# A helical minibinder on the loops of a bacterial MIP18 family-like domain

The surface covered by this binder was made mostly of loops, with a few helical residues alongside, and it offered a mixture of acidic side chains, hydrophobic patches and exposed backbone. The target was a bacterial MIP18 family-like domain-containing protein, and the binder was a 68-residue minibinder with three helices. Nothing was measured at the bench: every structure was predicted, and every outcome was judged from those predictions.

Target sequence: MSTIPTADTATATTAATESGPRPEEMVEALKDVFDPELGYNIVDLGLVYEVEINDDNALITMTLTTPGCPASDMIQGGVRQRLLDMDGIRNVDINLVWDPRWTAQAMSPEAKEYFGIRPDP

Starting design: PRRFRRLYRRFKRKAAKVKGKPRFTERVERRGERWLEENEDDEEAEEEMVRRFRRLFEIFELIAEANQ

This is the structural model for those sequences.
Amino acid sequence: MSTIPTADTATATTAATESGPRPEEMVEALKDVFDPELGYNIVDLGLVYEVEINDDNALITMTLTTPGCPASDMIQGGVRQRLLDMDGIRNVDINLVWDPRWTAQAMSPEAKEYFGIRPDP
Amino acid sequence: PRRFRRLYRRFKRKAAKVKGKPRFTERVERRGERWLEENEDDEEAEEEMVRRFRRLFEIFELIAEANQ
């Protein structure tokens, strides 16, 4: 599709959307994916470490609150399903890591309040 | 329901030391009380309850660590 970056920019806003989703849009979409035991979305829990997109292939580097948990399959399935619903993504790879180890300090401020994490001094 | 009851009592002792009672702690308490009320005697069902509650308890402990 169009490789014209400038000319009809105002009209070509639709042309700019030819490319797949930006990483920021993918992160926002992942807020719809929940840890079923904690009842909170994985982005606000701080479980998503990195989001990449190369052409139509998404690579999600993420962790879990505990290794080997049964909810792992449900969470990973939710990630795949949510991202494959986005235009421009045809494949989702998940790189599940445990280093760095997740800590509650990775949570968003809203999540920290819900879980009772003291604000940093 | 002996195993679950023991696990829940251990959680309650630790939760009693938390000031403010965060909403997550309330969620874990509600889950635990509901399961006690069910008074499940089936061994397989109790094993599942123990497994699920232990995960919530682990997160509770990780939170306690983060506050130290």

Each round mutated the working design, meaning the best-ranked binder up to that point. All mutations were in the binder, and target residues are identified as such.

## Helix 2 and the target's exposed backbone

Round 1 made R27→L in helix 2, and the design ranked lower. The arginine had hydrogen-bonded to the backbone of target E37 and rested against target L38. Leucine has no side-chain donor for such a bond, but the mutant could not be placed reliably on the target, so the cause remained uncertain. The starting sequence stayed as the working design.

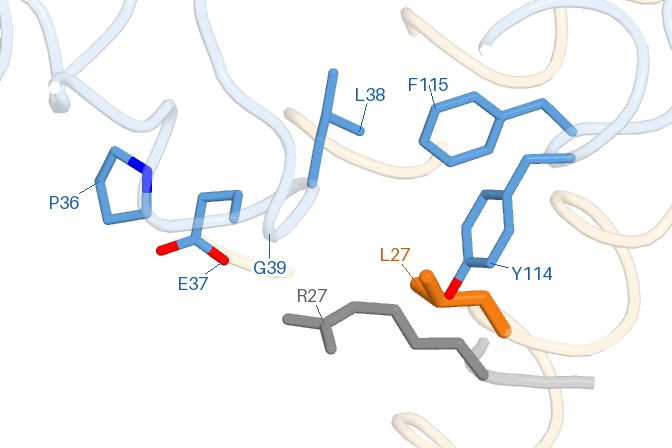
R27→L near target E37, L38 and Y114, with the old side chain in gray, the new one in orange and target residues in blue. Only one of the repeated predictions is pictured each time, with dashes for its possible hydrogen bonds; some don't hold up in repeat predictions, and the text doesn't count them.

With R23→S, also in helix 2, computed binding fell sharply in round 2. R23 had lain against target Y114, and the two backbones had shared a hydrogen bond. Serine could in principle keep that bond, which suggests that the long side chain mattered, although there was no dependable model of the mutant complex to check. Arginine stayed.

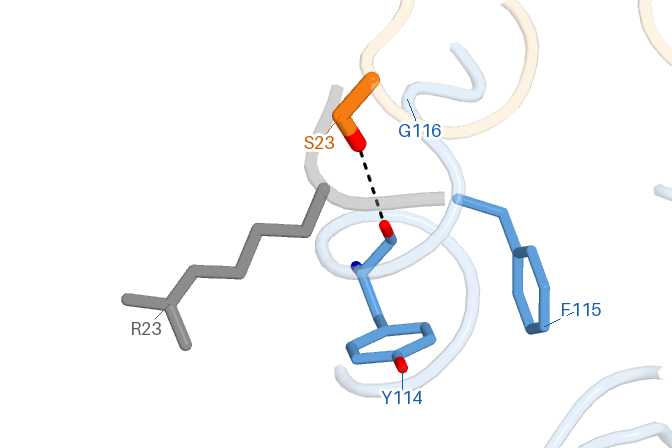
R23→S beside target Y114, F115 and G116.

## Two sites along helix 3

Round 3 tried N67→M at the end of helix 3, and the binder was predicted to bind far more weakly. N67 had hydrogen-bonded to the backbone of target G116 and R118 while touching target I117 and R118. An amide suits an exposed stretch of backbone because it can both donate and accept hydrogen bonds. Methionine's lack of that chemistry may explain why this mutant, which was dropped, found no clear binding mode.

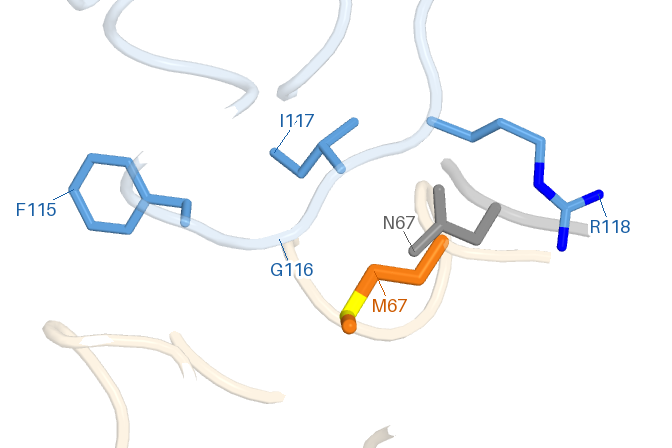
N67→M next to target G116, I117 and R118.

R55→D, further back along helix 3, ranked much lower in round 4 and was discarded. The arginine had leaned on target C69 and P70, whereas with aspartate the binder's position became uncertain. A short carboxylate probably gave up that packing and brought negative charge close to target D35 and E37.

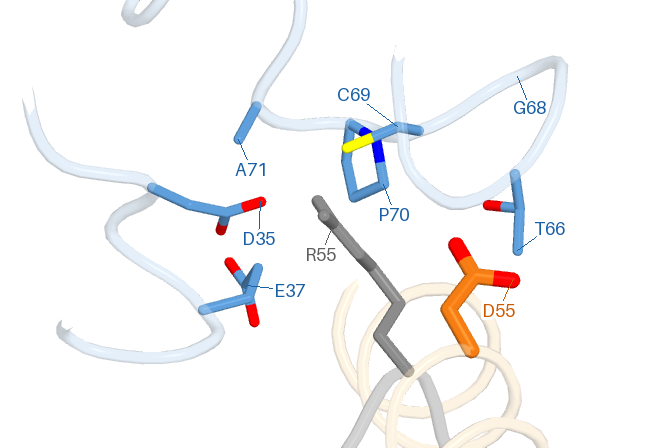
R55→D among target D35, E37, C69 and P70.

## Around target L38, Y114 and F115

In round 5, F24→I in helix 2 was predicted to be strongly deleterious. F24 had nestled against target L38, Y114 and F115, with a main-chain hydrogen bond to the backbone of target Y114. The isoleucine variant gave no trustworthy complex, so phenylalanine was kept. Hydrophobicity alone was apparently insufficient, perhaps because a smaller, β-branched side chain could not span the patch as a flat ring did.

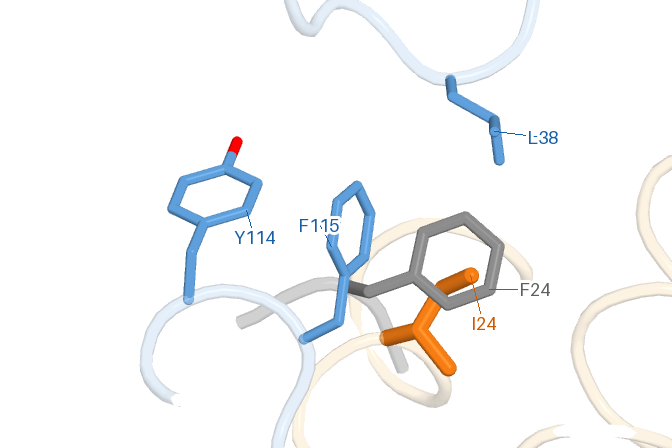
F24→I facing target L38, Y114 and F115.

Round 6 combined R27→G in helix 2 with R55→L and A66→V in helix 3, and computed binding went down steeply. R27 had contacted target E37 and L38, R55 had met target C69 and P70, and A66 had only grazed target A104, Q105 and I117. Glycine and valine are both poorer helix formers than the residues they replaced, but without a reliable structure or separate tests, no single mutation could be blamed. None was retained.

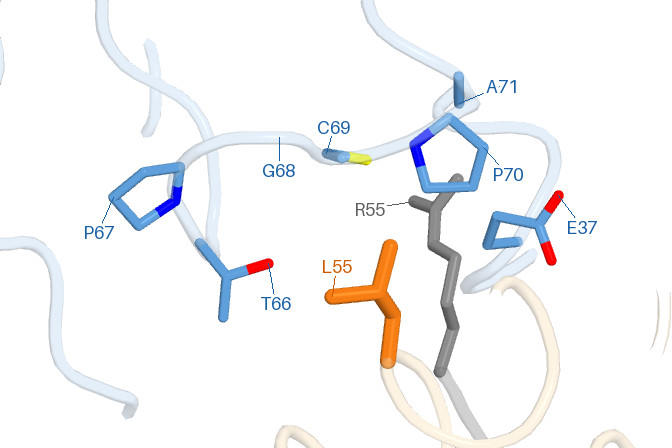
R55→L near target E37, T66, C69 and P70.

P22→M, in the loop before helix 2, ranked far lower in round 7. Proline had sat against target F115 and G116, and the methionine variant did not dock convincingly. The longer side chain may have been hard to accommodate where this loop approached the target. The working design was still the starting sequence.

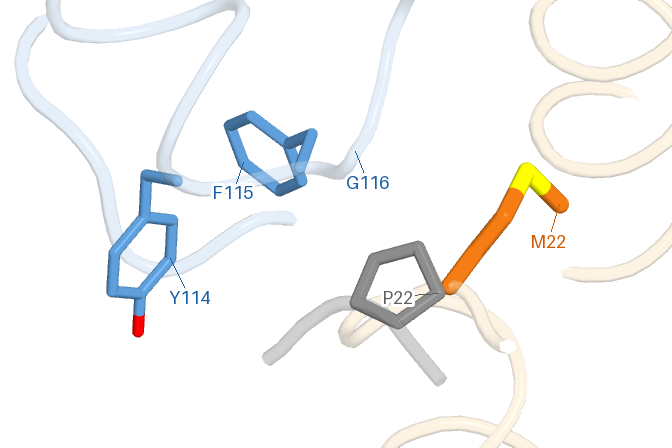
P22→M alongside target Y114, F115 and G116.

Round 8 made R27→E, and the binder was predicted to bind far more tightly. Glutamate gave up the arginine's contacts with target E37 and L38 and merely brushed target Y114. The new interactions appeared on helix 3, where R55 gained a salt bridge to target D35 and a hydrogen bond to target T65.

Removing the arginine could not be the whole explanation, since leucine had done that too and ranked lower. One possibility is that a negative charge among the binder's many arginines steadied the helices or changed how they sat on the target. R27→E entered the working design.

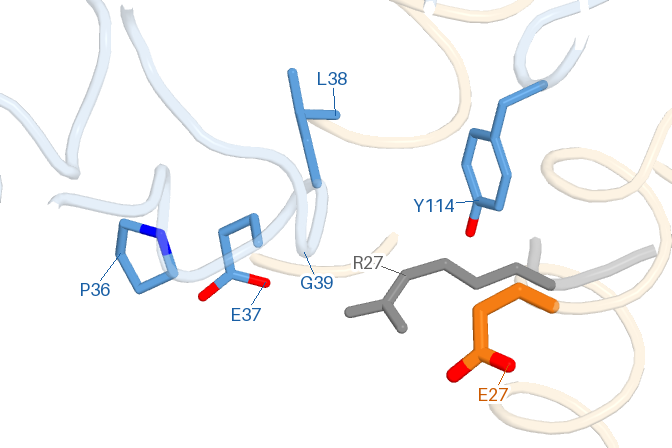
R27→E near target E37, L38 and Y114.

## The face of helix 3 and the target's acidic loop

Round 9 introduced I59→Y, I63→A and A66→G together in helix 3, and the design ranked much lower. I59 had covered target L38 and T65, I63 had covered target F115 and I117, and A66 had made only glancing contact. No credible complex emerged, and the set was discarded. Crowding by tyrosine, a gap left by alanine and a helix loosened by glycine were all plausible, but could not be told apart.

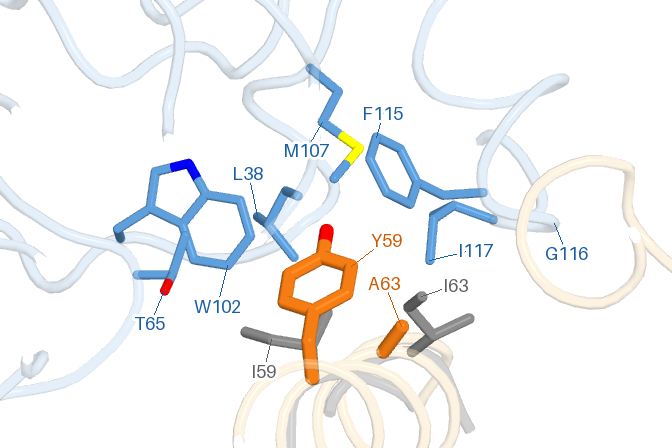
I59→Y and I63→A with target L38, T65, W102, F115 and I117.

Computed binding went up in round 10 with R55→Y. In the working design, the arginine had paired with target D35, hydrogen-bonded to target T65 and touched target E37 and P70. Tyrosine hydrogen-bonded to both target D35 and T65, and it lay against target D35, E37, L38, C69 and P70. Broader packing by a ring that still carried a polar tip seemed to outweigh the lost salt bridge. The mutation was carried forward with R27→E.

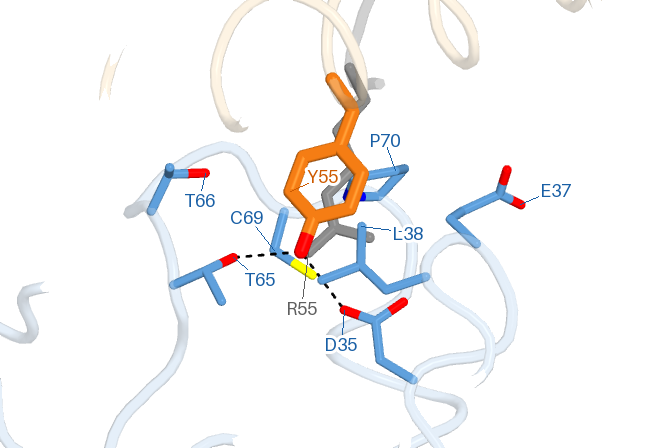
R55→Y among target D35, E37, L38, T65, C69 and P70.

Round 11 changed the binder's own E37 in helix 2, and E37→R was predicted to be neutral. Neither side chain made a lasting contact with the target, which probably explains why even a charge reversal was tolerated. The working design kept its glutamate.

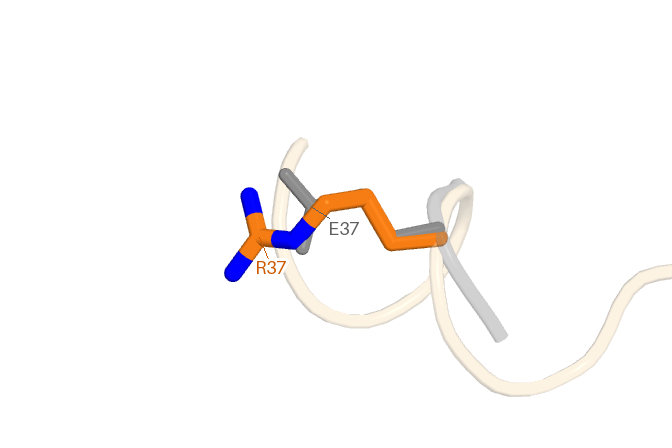
E37→R on the binder, with no target residue close enough to be drawn.

I59→M left the ranking about the same in round 12 and was not adopted. Methionine kept the contact with target L38 and exchanged target T65 for target W102 and F115, while binder A66 lost its backbone hydrogen bond to target Q105. The flexible side chain appeared to find alternative hydrophobic partners for no net gain.

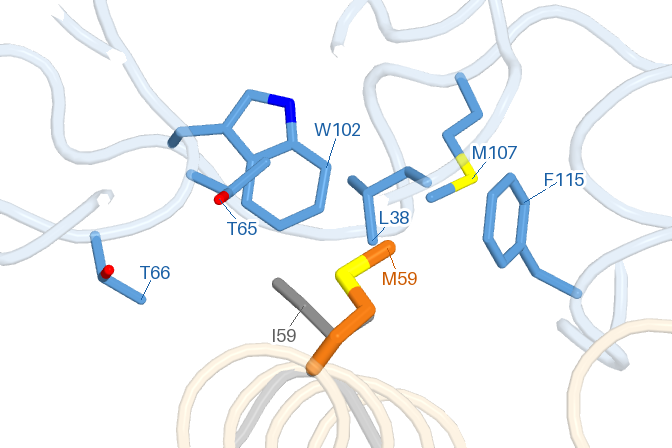
I59→M surrounded by target L38, T65, W102 and F115.

## The rim near target F115 and P70

Round 13 brought together K14→A in helix 1, P22→S in the loop and E26→R in helix 2, and the design ranked higher. Positions 14 and 26 had no persistent target contact before or after. Serine only skimmed target Y114, F115 and G116, where proline had rested on the latter two. The contacts therefore did not explain the gain, and no one mutation could take the credit, though proline was evidently dispensable in this combination. All three joined the working design.

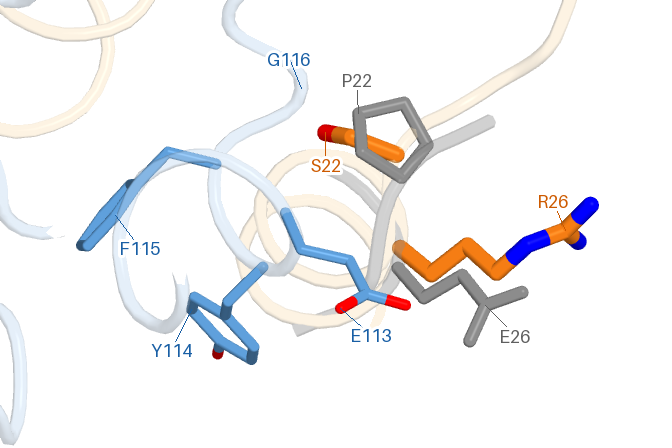
P22→S and E26→R with target E113, Y114, F115 and G116.

In round 14, I63→L in helix 3 made little difference to computed binding. Leucine met target F115 and I117 just as isoleucine had. Elsewhere, binder S22 settled onto target F115 and binder A66 lost its hydrogen bond to target Q105. The site seemed to accept either aliphatic shape, and isoleucine remained.

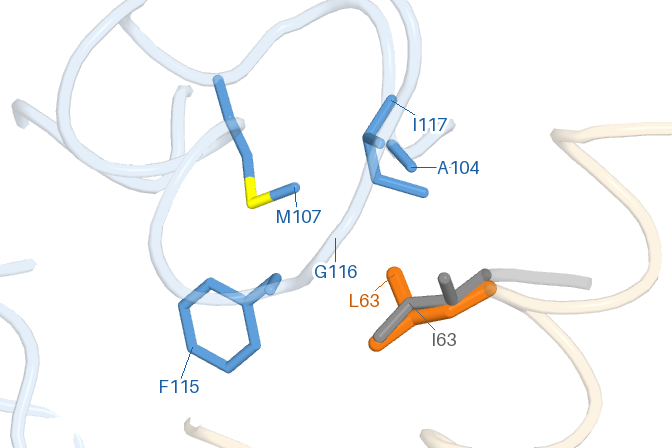
I63→L beside target F115 and I117.

R51→M, earlier in helix 3, was predicted to be neutral in round 15. Arginine had touched target P70, while methionine found no steady partner. That peripheral contact presumably contributed little, and the working design was unchanged.

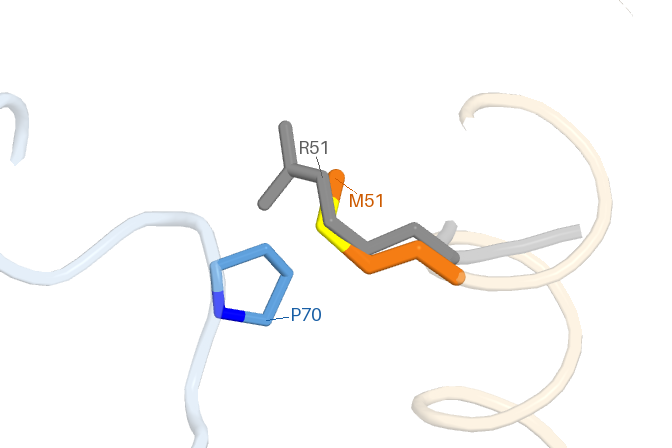
R51→M near target P70.

Round 16 made F24→L in helix 2, R51→Y in helix 3 and Q68→E at the C terminus, and the binder was predicted to bind much more weakly. Leucine kept target F115 but lost target L38 and Y114, including the backbone hydrogen bond. Binder R23 also lost its backbone bond to target Y114, as did binder A66 to target Q105.

By comparison, position 51 still touched target P70, and position 68 still only grazed target R118. F24→L was thus the likeliest cause, in keeping with round 5, although it was not tested alone. The set was dropped.

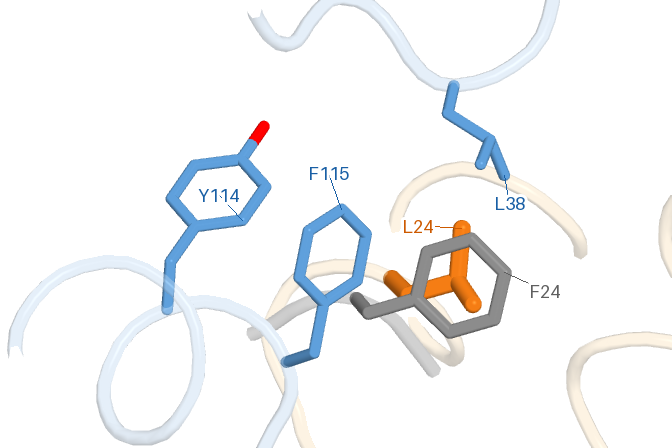
F24→L facing target L38, Y114 and F115.

## Polar contacts along helix 3

N67→V ranked lower in round 17, and asparagine was retained. Its hydrogen bonds to target G116 and R118 disappeared, leaving valine in faint contact with target G116 and I117. Binder S22 gained packing against target F115, and the bond from binder A66 to target Q105 was lost. Both of those shifts had also accompanied the neutral I63→L, so the missing asparagine bonds were the more likely reason, consistent with methionine's result in round 3.

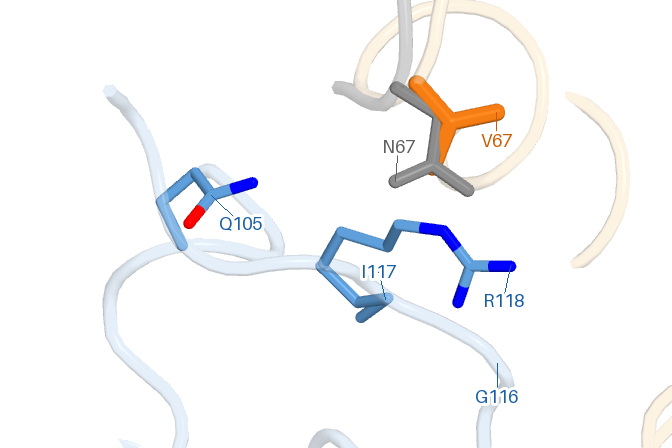
N67→V near target Q105, G116, I117 and R118.

Round 18 tested E65→D, and computed binding held roughly level. Glutamate had formed a salt bridge with target R101, whereas the shorter aspartate made no sustained contact. Exposed salt bridges often add little because water competes for both partners, and that may have applied here. E65 stayed in the working design.

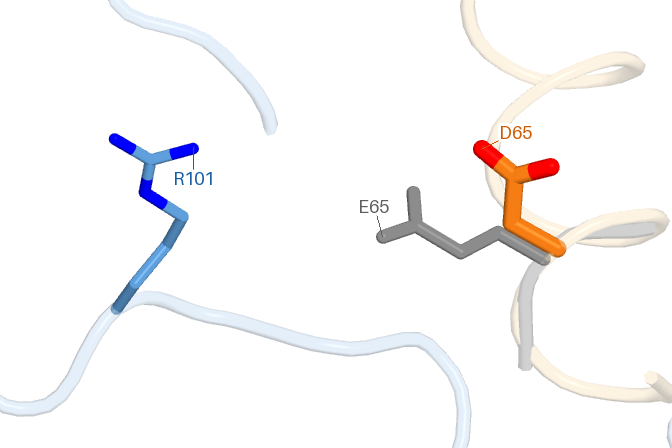
E65→D with target R101.

In round 19, Y55→M was predicted to be strongly deleterious. Methionine still reached target C69 and P70, but it lost the hydrogen bonds to target D35 and T65 and the packing against target D35, E37 and L38. Hydrophobic contact with one side of this site was apparently not enough, and tyrosine was kept.

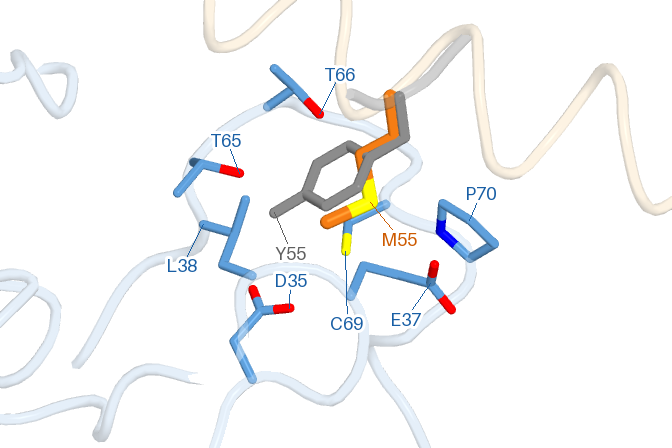
Y55→M among target D35, E37, L38, T65, C69 and P70.

## The whole interface

The best design overall was the one from round 13, carrying K14→A, P22→S, E26→R, R27→E and R55→Y. It ranked far higher than the start, and its interface was predicted with confidence.

Final design: PRRFRRLYRRFKRAAAKVKGKSRFTREVERRGERWLEENEDDEEAEEEMVRRFRYLFEIFELIAEANQ

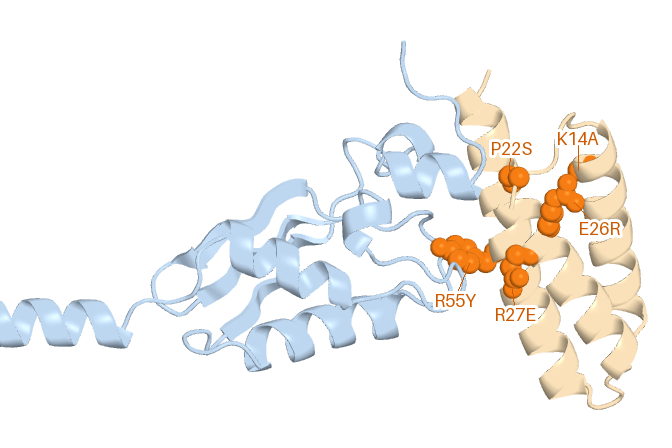
The final complex, with the target in pale blue, the binder in pale orange and the side chains that differ from the start as orange spheres.

The predictions favored a binder with two aromatic anchors. Phenylalanine at 24 covered target L38, Y114 and F115, and both it and R23 bonded to the backbone of target Y114. Tyrosine at 55 joined broad packing to hydrogen bonds with target D35 and T65. Along helix 3, medium-sized hydrophobic residues suited positions 59 and 63, with methionine and leucine respectively doing about as well as isoleucine, and asparagine at 67 suited the backbone of target G116 and R118.

Glutamate was strongly favored at 27 despite hardly contacting the target, so positions beside the interface also deserve attention. In the final model, binder R31 and R52 formed salt bridges with target E37, binder E58 met target T66, and binder L62 met target W102, though none of these positions was tested. The outlying contacts from positions 51 and 65 could each be lost at little predicted cost.

The predictions argued against aliphatic replacements for F24, aspartate or methionine at 55, nonpolar residues at 67, serine at 23, methionine at 22 and leucine at 27. They favored rings on the target's broad patches, aliphatic side chains along the helix face, and hydrogen-bonding groups opposite its acidic loop and exposed backbone.